The target is a bacterial 4-hydroxy-2-oxoglutarate aldolase/2-dehydro-3-deoxy-phosphogluconate aldolase, an enzyme that cleaves keto acids to release pyruvate.

Target sequence: MKKVNILQRIEEAGVIAVLRGETKEEVLKTGHAVIKGGIKSIELTFTVPEANEIIKELAVHYKNQAEVVIGAGTVLDATTARLAIMAGAQYIVSPSFNPATAEMCNLYQIPYLPGCMTITEMETALKSGVDIVKLFPGSVYGPSVVKAFKAPLPYLNIMPTGGVSIDNMAEWFNEGVVAVGVGGNLLEPVKNGDFDKVTELAKQYMDKYYEIKGKK

The starting design is a 66-residue helical minibinder: SNFAETIAFFKEILRHAAGNEFDLQVVQAMLEGMKEDAERKGNKERLAEVKEKERLYAELRAELAQ

The two are predicted to dock like this:
């Protein structure tokens, strides 16, 4: 089943690169650089110019690498979700839960990962068939909040985004998150056009992830 | 993390939690955990953030008690 396979690949990827940028060319180079470094899940944000075309090009480029998962982020409504799905996005991420977006994703059997701030929002998302909630911004909460959310909802799958780094990834995973979203520090070298450094940083994130996973 | 930014996001969390006592209890647990972590690590910047968040939380609870 397609949706179940995608959810498994997201969990196995462990680290999701959240891509932002000023131009299509810059973002494509960034995407290739992070994947070359071993990151297997890409969230392409709709703040980027030509986001749909970038998603399409990445999805086509990596179609024969089954472990690579291309998703769309900053998807604010169902129309944008449909456009991203048509372009080849394999999962949809939004900053907040949107019921119409959840229905659209359910119709096309695509995972929807909405941002949630409270237990009430997480319950609402779960009732709509959401399998993974995005905890954003993670830095406002800190890793210790994961147990507070899981106490009433022990089956909850959480992906923190915002403020996740190589230095704190272990704390997040030790609390039982299913994946982490990373952007800022990973992508900083793009400012200087240094995509080789992006690849190196991506490798460091994945080396750390595998170290953490091996200790389980 | 930027002090003003983290406080702005926390205010948004409070706005979403204000209508539900259980959500407010989770916010309290979050603050307690963040405080303990900041104290354990000696992180003065993080502790200052937690103190301001505690002030905002207490202000909201006082308003809701009226």
């Amino acid at each position: 089943m397609k949706k179940v396979n995608i959810l498994q690949r997201i969990e196995e990827a462990g680290v999701i690169a959240v891509l932002r940028g000023e131009t299509k060319e810059e973002v494509l180079k960034t995407g290739h650089a992070v994947i070359k470094g071993g990151i297997k899940s890409i969230e392409l944000t709709f703040t980027v110019p030509e986001a749909n075309e970038i998603i399409k090009e990445l999805a086509v480029h990596y179609k024969n690498q089954a472990e690579v998962v291309i998703g769309a982020g900053t998807v604010l409504d169902a129309t944008t979700a449909r456009l991203a799905i048509m372009a080849g996005a394999q999962y949809i991420v939004s900053p907040s839960f949107n019921p119409a977006t959840a229905e659209m994703c359910n119709l096309y059997q695509i995972p929807y990962l909405p941002g949630c701030m409270t237990i009430t929002e997480m319950e609402t998302a779960l009732k709509s068939g959401v399998d993974i909630v995005k905890l954003f911004p993670g830095s406002v909460y800190g890793p210790s909040v994961v147990k507070a959310f899981k106490a009433p909802l022990p089956y909850l799958n959480i992906m923190p985004t915002g403020g996740v780094s190589i230095d704190n990834m272990a704390e997040w995973f030790n609390e039982g998150v299913v994946a982490v979203g990373v952007g800022g520090n990973l992508l900083e070298p793009v400012k200087n056009g240094d995509f080789d450094k992006v690849t190196e940083l991506a490798k460091q994130y994945m080396d750390k992830y595998y170290e953490i996973k091996g200790k389980k | 993390s930027n002090f003003a930014e983290t406080i702005a996001f926390f205010k948004e969390i409070l706005r979403h939690a204000a209508g539900n006592e259980f959500d407010l209890q989770v916010v309290q647990a979050m603050l307690e955990g963040m405080k303990e972590d900041a104290e354990r690590k000696g992180n003065k910047e993080r502790l200052a953030e937690v103190k301001e968040k505690e002030r905002l939380y207490a202000e909201l609870r006082a308003e809701l008690a009226q």

The site combines helices and loops, taking in parts of target stretches M117–E123 and F136–P152, along with E171. Every residue numbered above 100 belongs to the target. All structures and binding effects described here come from a prediction model, not from experiments.

Each variant is made from, and compared with, the best design so far, called the incumbent. That is initially the starting design, which the model cannot place on the target with confidence.

## Variant 1: M30E

Problem: What happens when M30E puts a charged glutamate in place of a methionine in binder helix 2?

Solution: The variant ranks worse and is dropped. Neither it nor the incumbent has a reliable pose, so contacts cannot explain the difference.

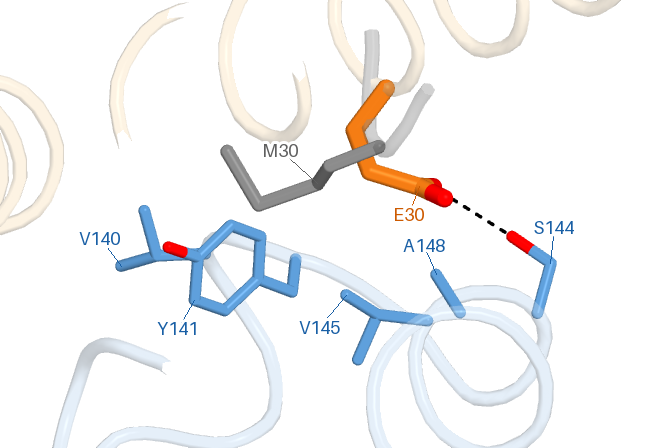
M30E near target Y141, V145 and A148, with the old side chain gray, the new one orange and target residues blue. In every panel, a dashed line is a polar contact in that particular model; some don't hold up in repeat predictions, and the text doesn't count them.

## Variant 2: D23E

Problem: D23E keeps the negative charge of a helix 2 side chain and adds one carbon. Does length matter?

Solution: Predicted binding is weaker, so D23 stays. The binder's placement remains uncertain with either acid, leaving no structural reason to offer.

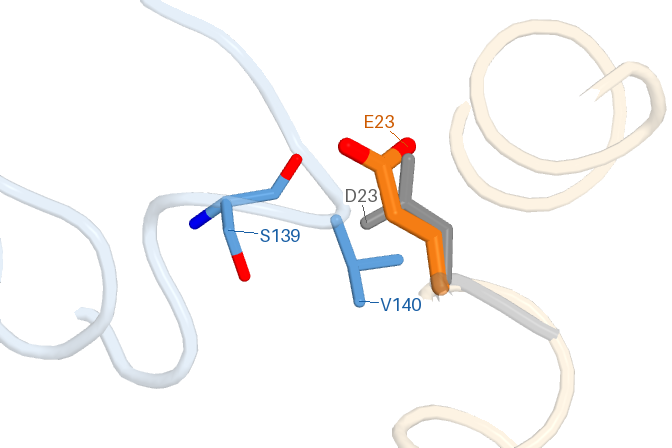
D23E with target S139 and V140, the old binder laid onto the new pose.

## Variant 3: M34F

Problem: How does helix 2 take M34F, which trades a flexible side chain for an aromatic ring?

Solution: This variant ranks far better and becomes the incumbent. A confident pose appears, with binder F34 resting against target Y141. Contact between the two rings may help settle the binder, although there is no trustworthy earlier pose for comparison.

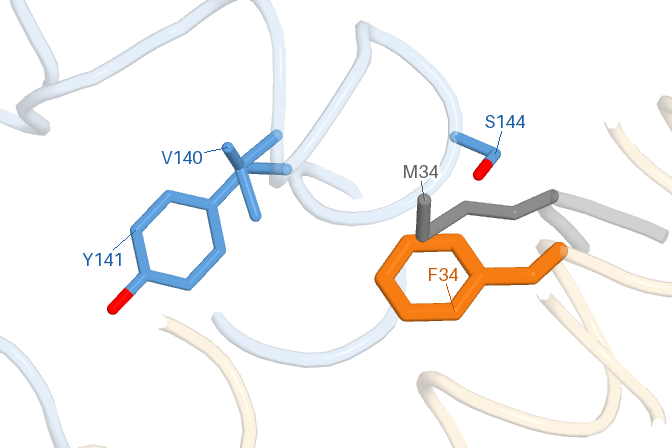
M34F beside target V140, Y141 and S144.

## Variant 4: G33L

Problem: Next door in helix 2, G33L replaces glycine with leucine. What does the added bulk do?

Solution: It is expected to hurt, and G33 is kept. The glycine only grazes target S144, whereas leucine lies against K147 and A148. Binder V26 also gains contact with target A148, and F34 with V145. These gains do not explain the result, but they show that more contact need not mean a better design.

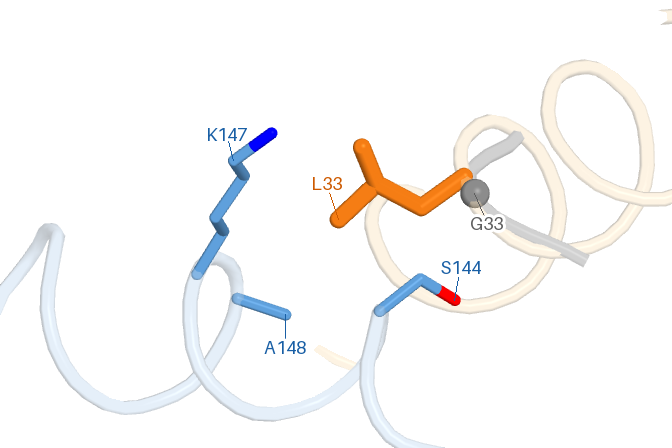
G33L with target S144, K147 and A148.

## Variant 5: A17E

Problem: In helix 1, what follows when A17E turns a small alanine into glutamate?

Solution: Predicted binding is much weaker. Binder A17 just brushes target T118, and with glutamate the model can no longer place the binder reliably. There may be too little room for a long, charged group that needs water around it.

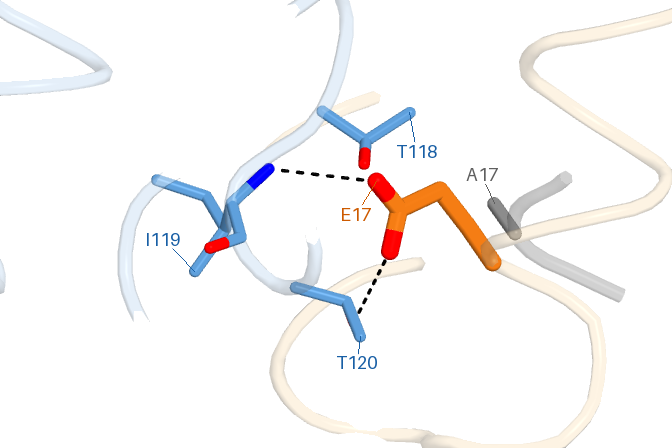
A17E near target T118, I119 and T120.

## Variant 6: D23L

Problem: D23L exchanges the helix 2 aspartate for a nonpolar residue of similar shape. Which way does the ranking move?

Solution: The variant ranks far worse. In the incumbent, D23 sits against target T118 and T120 and hydrogen-bonds to both the backbone and side chain of T120. Leucine cannot make those bonds, and the pose becomes uncertain. Together with D23E, this suggests that both the carboxylate and its short reach matter.

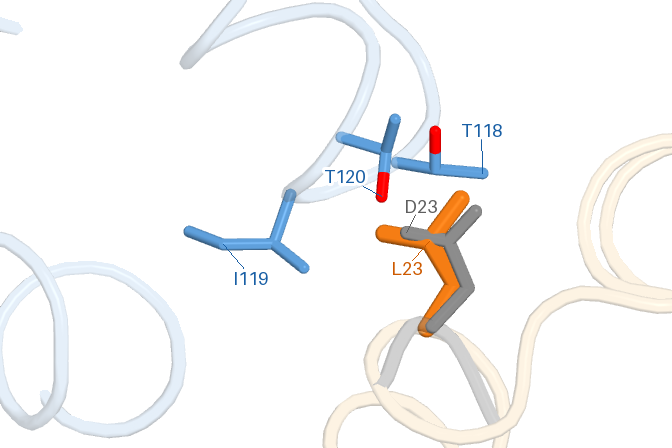
D23L with target T118, I119 and T120, the variant laid onto the earlier design's pose.

## Variant 7: M30V

Problem: M30V keeps this helix 2 position hydrophobic but makes it shorter and branched. What is the effect?

Solution: The edit is predicted to impair binding severely. Binder M30 nestles among target Y141, V145 and F149, while valine yields no dependable pose. The patch probably calls for a side chain that is both long and nonpolar, which neither valine nor the earlier glutamate provides.

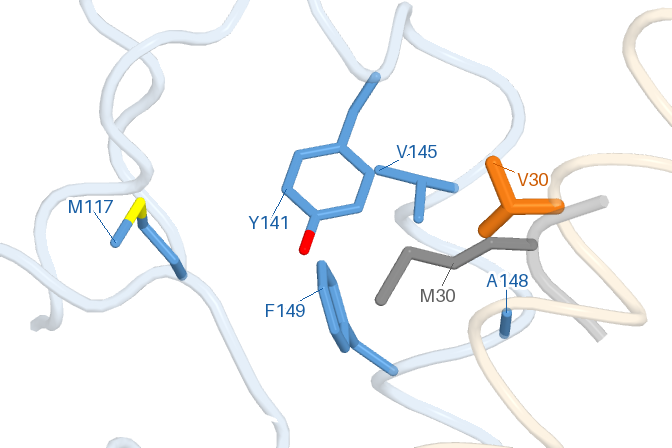
M30V among target Y141, V145 and F149.

## Variant 8: F22E

Problem: Early in helix 2, F22E swaps a ring for an acid. How does the design fare?

Solution: It ranks far worse. Binder F22 covers target I119 and P152, and with glutamate the binder has no clear placement. Those nonpolar partners presumably offer a charge little compensation for leaving water.

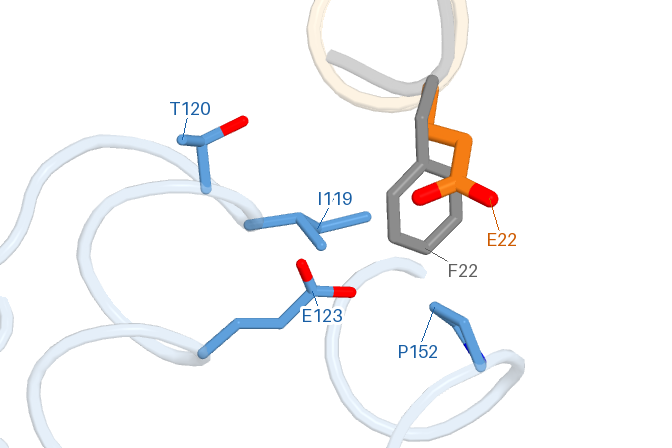
F22E beside target I119, T120, E123 and P152.

## Variant 9: F9V

Problem: What comes of F9V, which puts a smaller hydrophobic residue in helix 1?

Solution: This edit is expected to hurt greatly. Binder F9 spans target M117, P137, V140 and Y141, and confidence in the pose disappears with it. Valine is likely too small to bridge these separate stretches of the target.

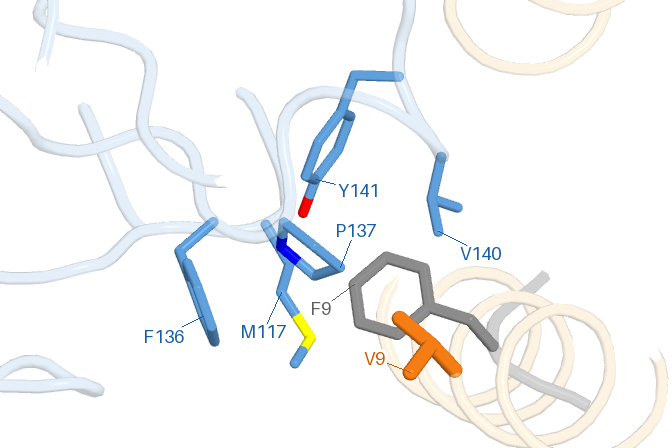
F9V among target M117, P137, V140 and Y141.

## Variant 10: R46W

Problem: In helix 3, R46W replaces arginine with tryptophan. How does a broad ring compare with a flexible, positive side chain?

Solution: Predicted binding is far weaker. Binder R46 makes only glancing contact with target S139, yet the variant cannot be placed reliably. So slight a contact does not account for so large a loss.

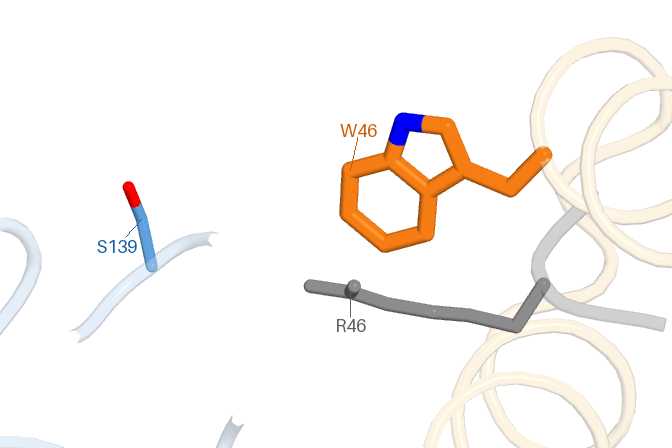
R46W near target S139.

## Variant 11: R46E

Problem: What if R46E reverses the charge at the same position?

Solution: The variant ranks worse, and arginine stays. The light touch on target S139 goes, and E46 finds no consistent partner. Meanwhile, the salt bridge to target E171 passes from binder K41 to R40, hinting that the reversal shifts this end of the interface.

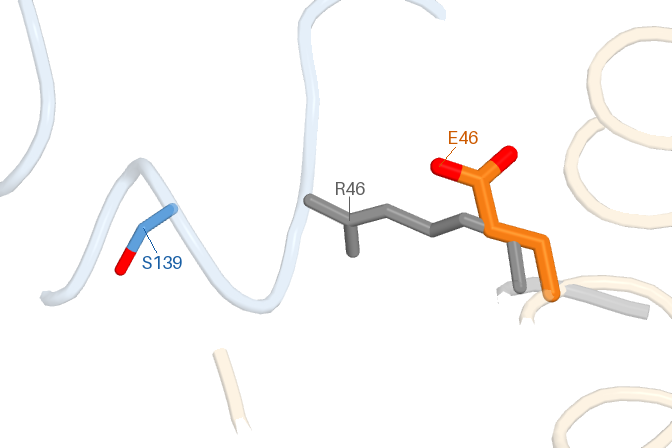
R46E near target S139.

## Variant 12: K53M

Problem: Further along helix 3, K53M removes a charge while keeping a long side chain. Does it make a difference?

Solution: It is predicted to improve binding, and the new incumbent carries M34F+K53M. Binder K53 scarcely reaches target V140, and M53 has no persistent target contact. Elsewhere, however, binder T6 now rests on V140, and R46 hydrogen-bonds to the V140 backbone. The benefit seems indirect, perhaps arising from how the binder's helices fit together.

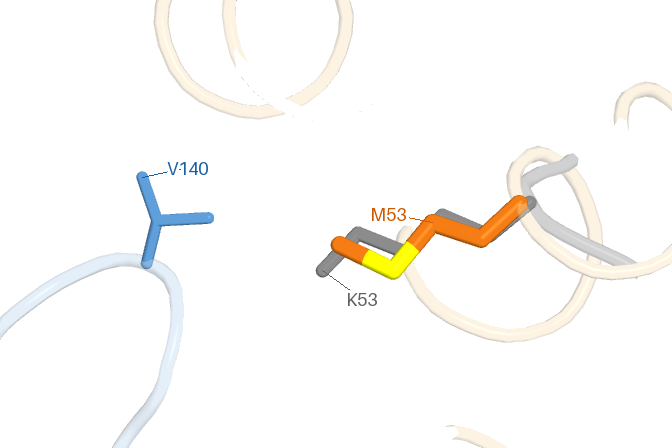
K53M with target V140.

## Variant 13: R46D

Problem: How does this incumbent respond to R46D, which places a short acid in helix 3?

Solution: It ranks far worse with the edit. Arginine donates a hydrogen bond to the backbone of target V140, whereas the aspartate variant has no credible pose. Aspartate lacks both the reach and the donor groups, which plausibly contributes to the loss.

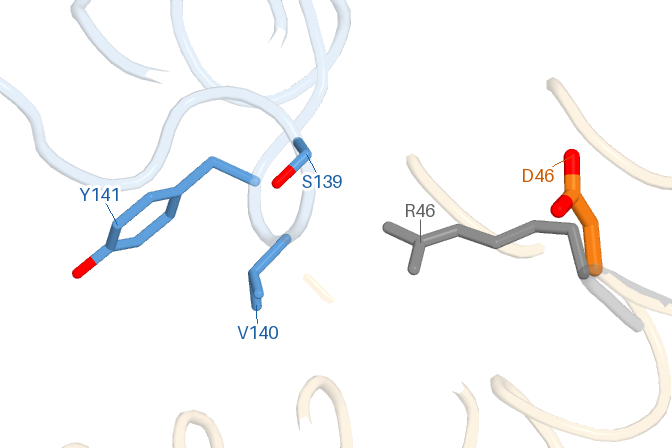
R46D with target S139, V140 and Y141, the variant laid onto the earlier design's pose.

## Variant 14: H16I

Problem: H16I changes a polar ring in helix 1 to a branched hydrocarbon. What should we expect?

Solution: Predicted binding is much weaker, so H16 remains. The histidine lies against target M117 and hydrogen-bonds to E121. Isoleucine keeps the M117 contact and adds T118, but gives up the hydrogen bond. Extra packing apparently cannot make up for a polar partner to E121.

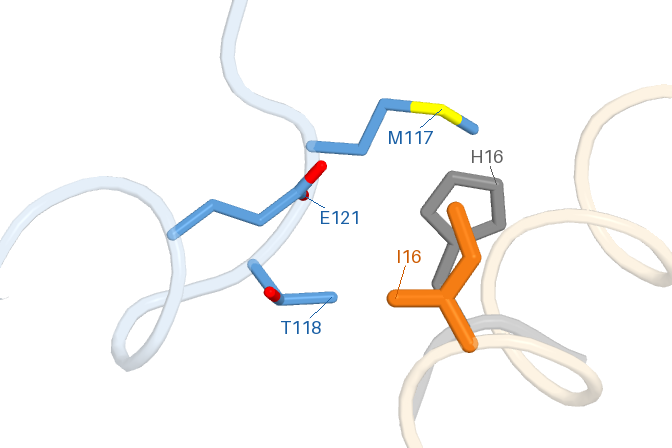
H16I beside target M117, T118 and E121.

## Variant 15: F34M

Problem: With M53 in place, F34M restores the original helix 2 methionine. How do the two residues compare now?

Solution: Methionine ranks better, and this variant becomes the incumbent. Where F34 touches target Y141, M34 reaches both Y141 and V145, and binder R46 gains a hydrogen bond to the Y141 backbone. Since phenylalanine wins when K53 is present, the preference depends on context. Perhaps the ring helps establish a pose, while the flexible chain fits better once M53 supports that pose.

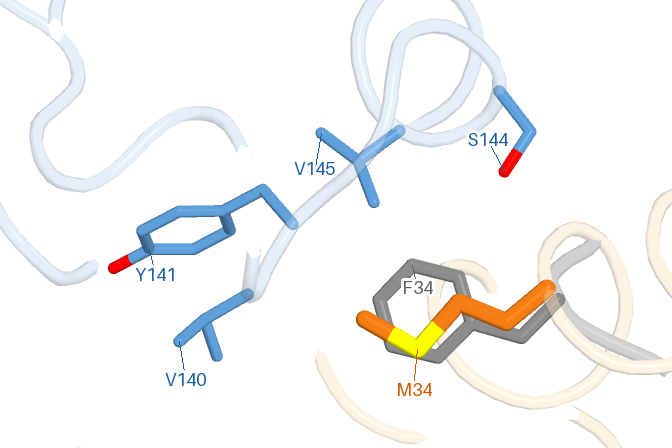
F34M with target V140, Y141, S144 and V145.

## Variant 16: S1V

Problem: In the loop that begins the binder, what does S1V achieve by making the first residue nonpolar?

Solution: Predicted binding is essentially unchanged, and the incumbent keeps S1. Serine and valine both merely skim target S139, so this position probably contributes little.

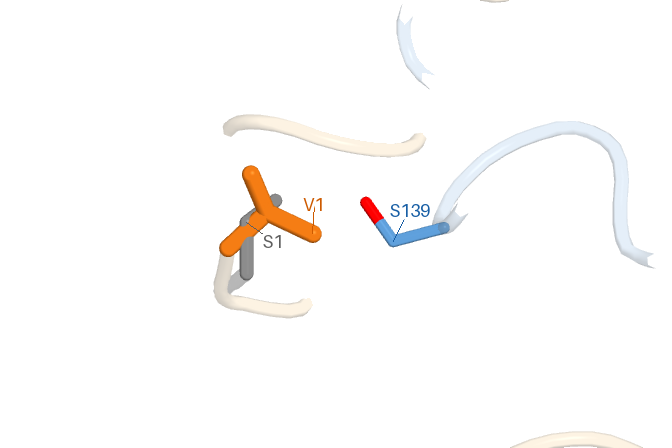
S1V near target S139.

## Variant 17: R46G

Problem: R46G removes the helix 3 side chain altogether. Where does that leave the design?

Solution: The edit is predicted to impair binding sharply and is discarded. Arginine's hydrogen bonds to the backbone of target V140 and Y141 vanish, and glycine makes no lasting contact. Packing is also lost between binder T6 and target V140, F9 and Y141, and D23 and T120, although F9 picks up F136 and M34 picks up V140. As every replacement tried ranks worse, R46 may help position the wider interface.

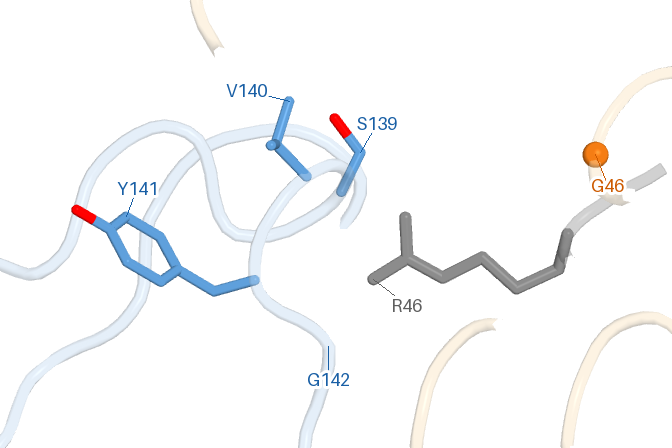
R46G with target S139, V140, Y141 and G142.

## What the target asks of a binder

The best design overall is: SNFAETIAFFKEILRHAAGNEFDLQVVQAMLEGMKEDAERKGNKERLAEVKEMERLYAELRAELAQ

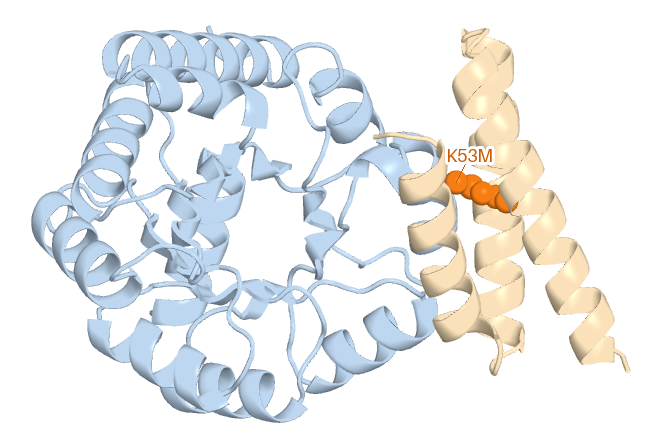
The final complex, with the target pale blue, the binder pale orange and the K53M side chain as orange spheres.

This design ranks far better than the start and has a confident predicted interface. Because position 34 returns to methionine, K53M is the only net edit, and its lack of steady target contact leaves the mechanism unresolved.

The predictions favor large nonpolar side chains at the heart of the interface. Binder F9, M30 and M34, joined by I13, surround target Y141, while F22 and V26 cover target I119. Position 34 prefers methionine to phenylalanine once M53 is present.

Around that core, they favor specific polar partners: a short acid at binder position 23 for target T120 and the I119–T120 backbone, histidine at 16 for E121, and arginine at 46 for the V140–Y141 backbone. Binder K41 adds a modelled salt bridge to target E171, though no variant edits it.

They weigh against shrinking F9 or M30, putting acids at binder positions 17, 22 or 30, adding leucine's bulk at 33, and trading the hydrogen-bonding groups of H16, D23 or R46 for hydrophobic ones.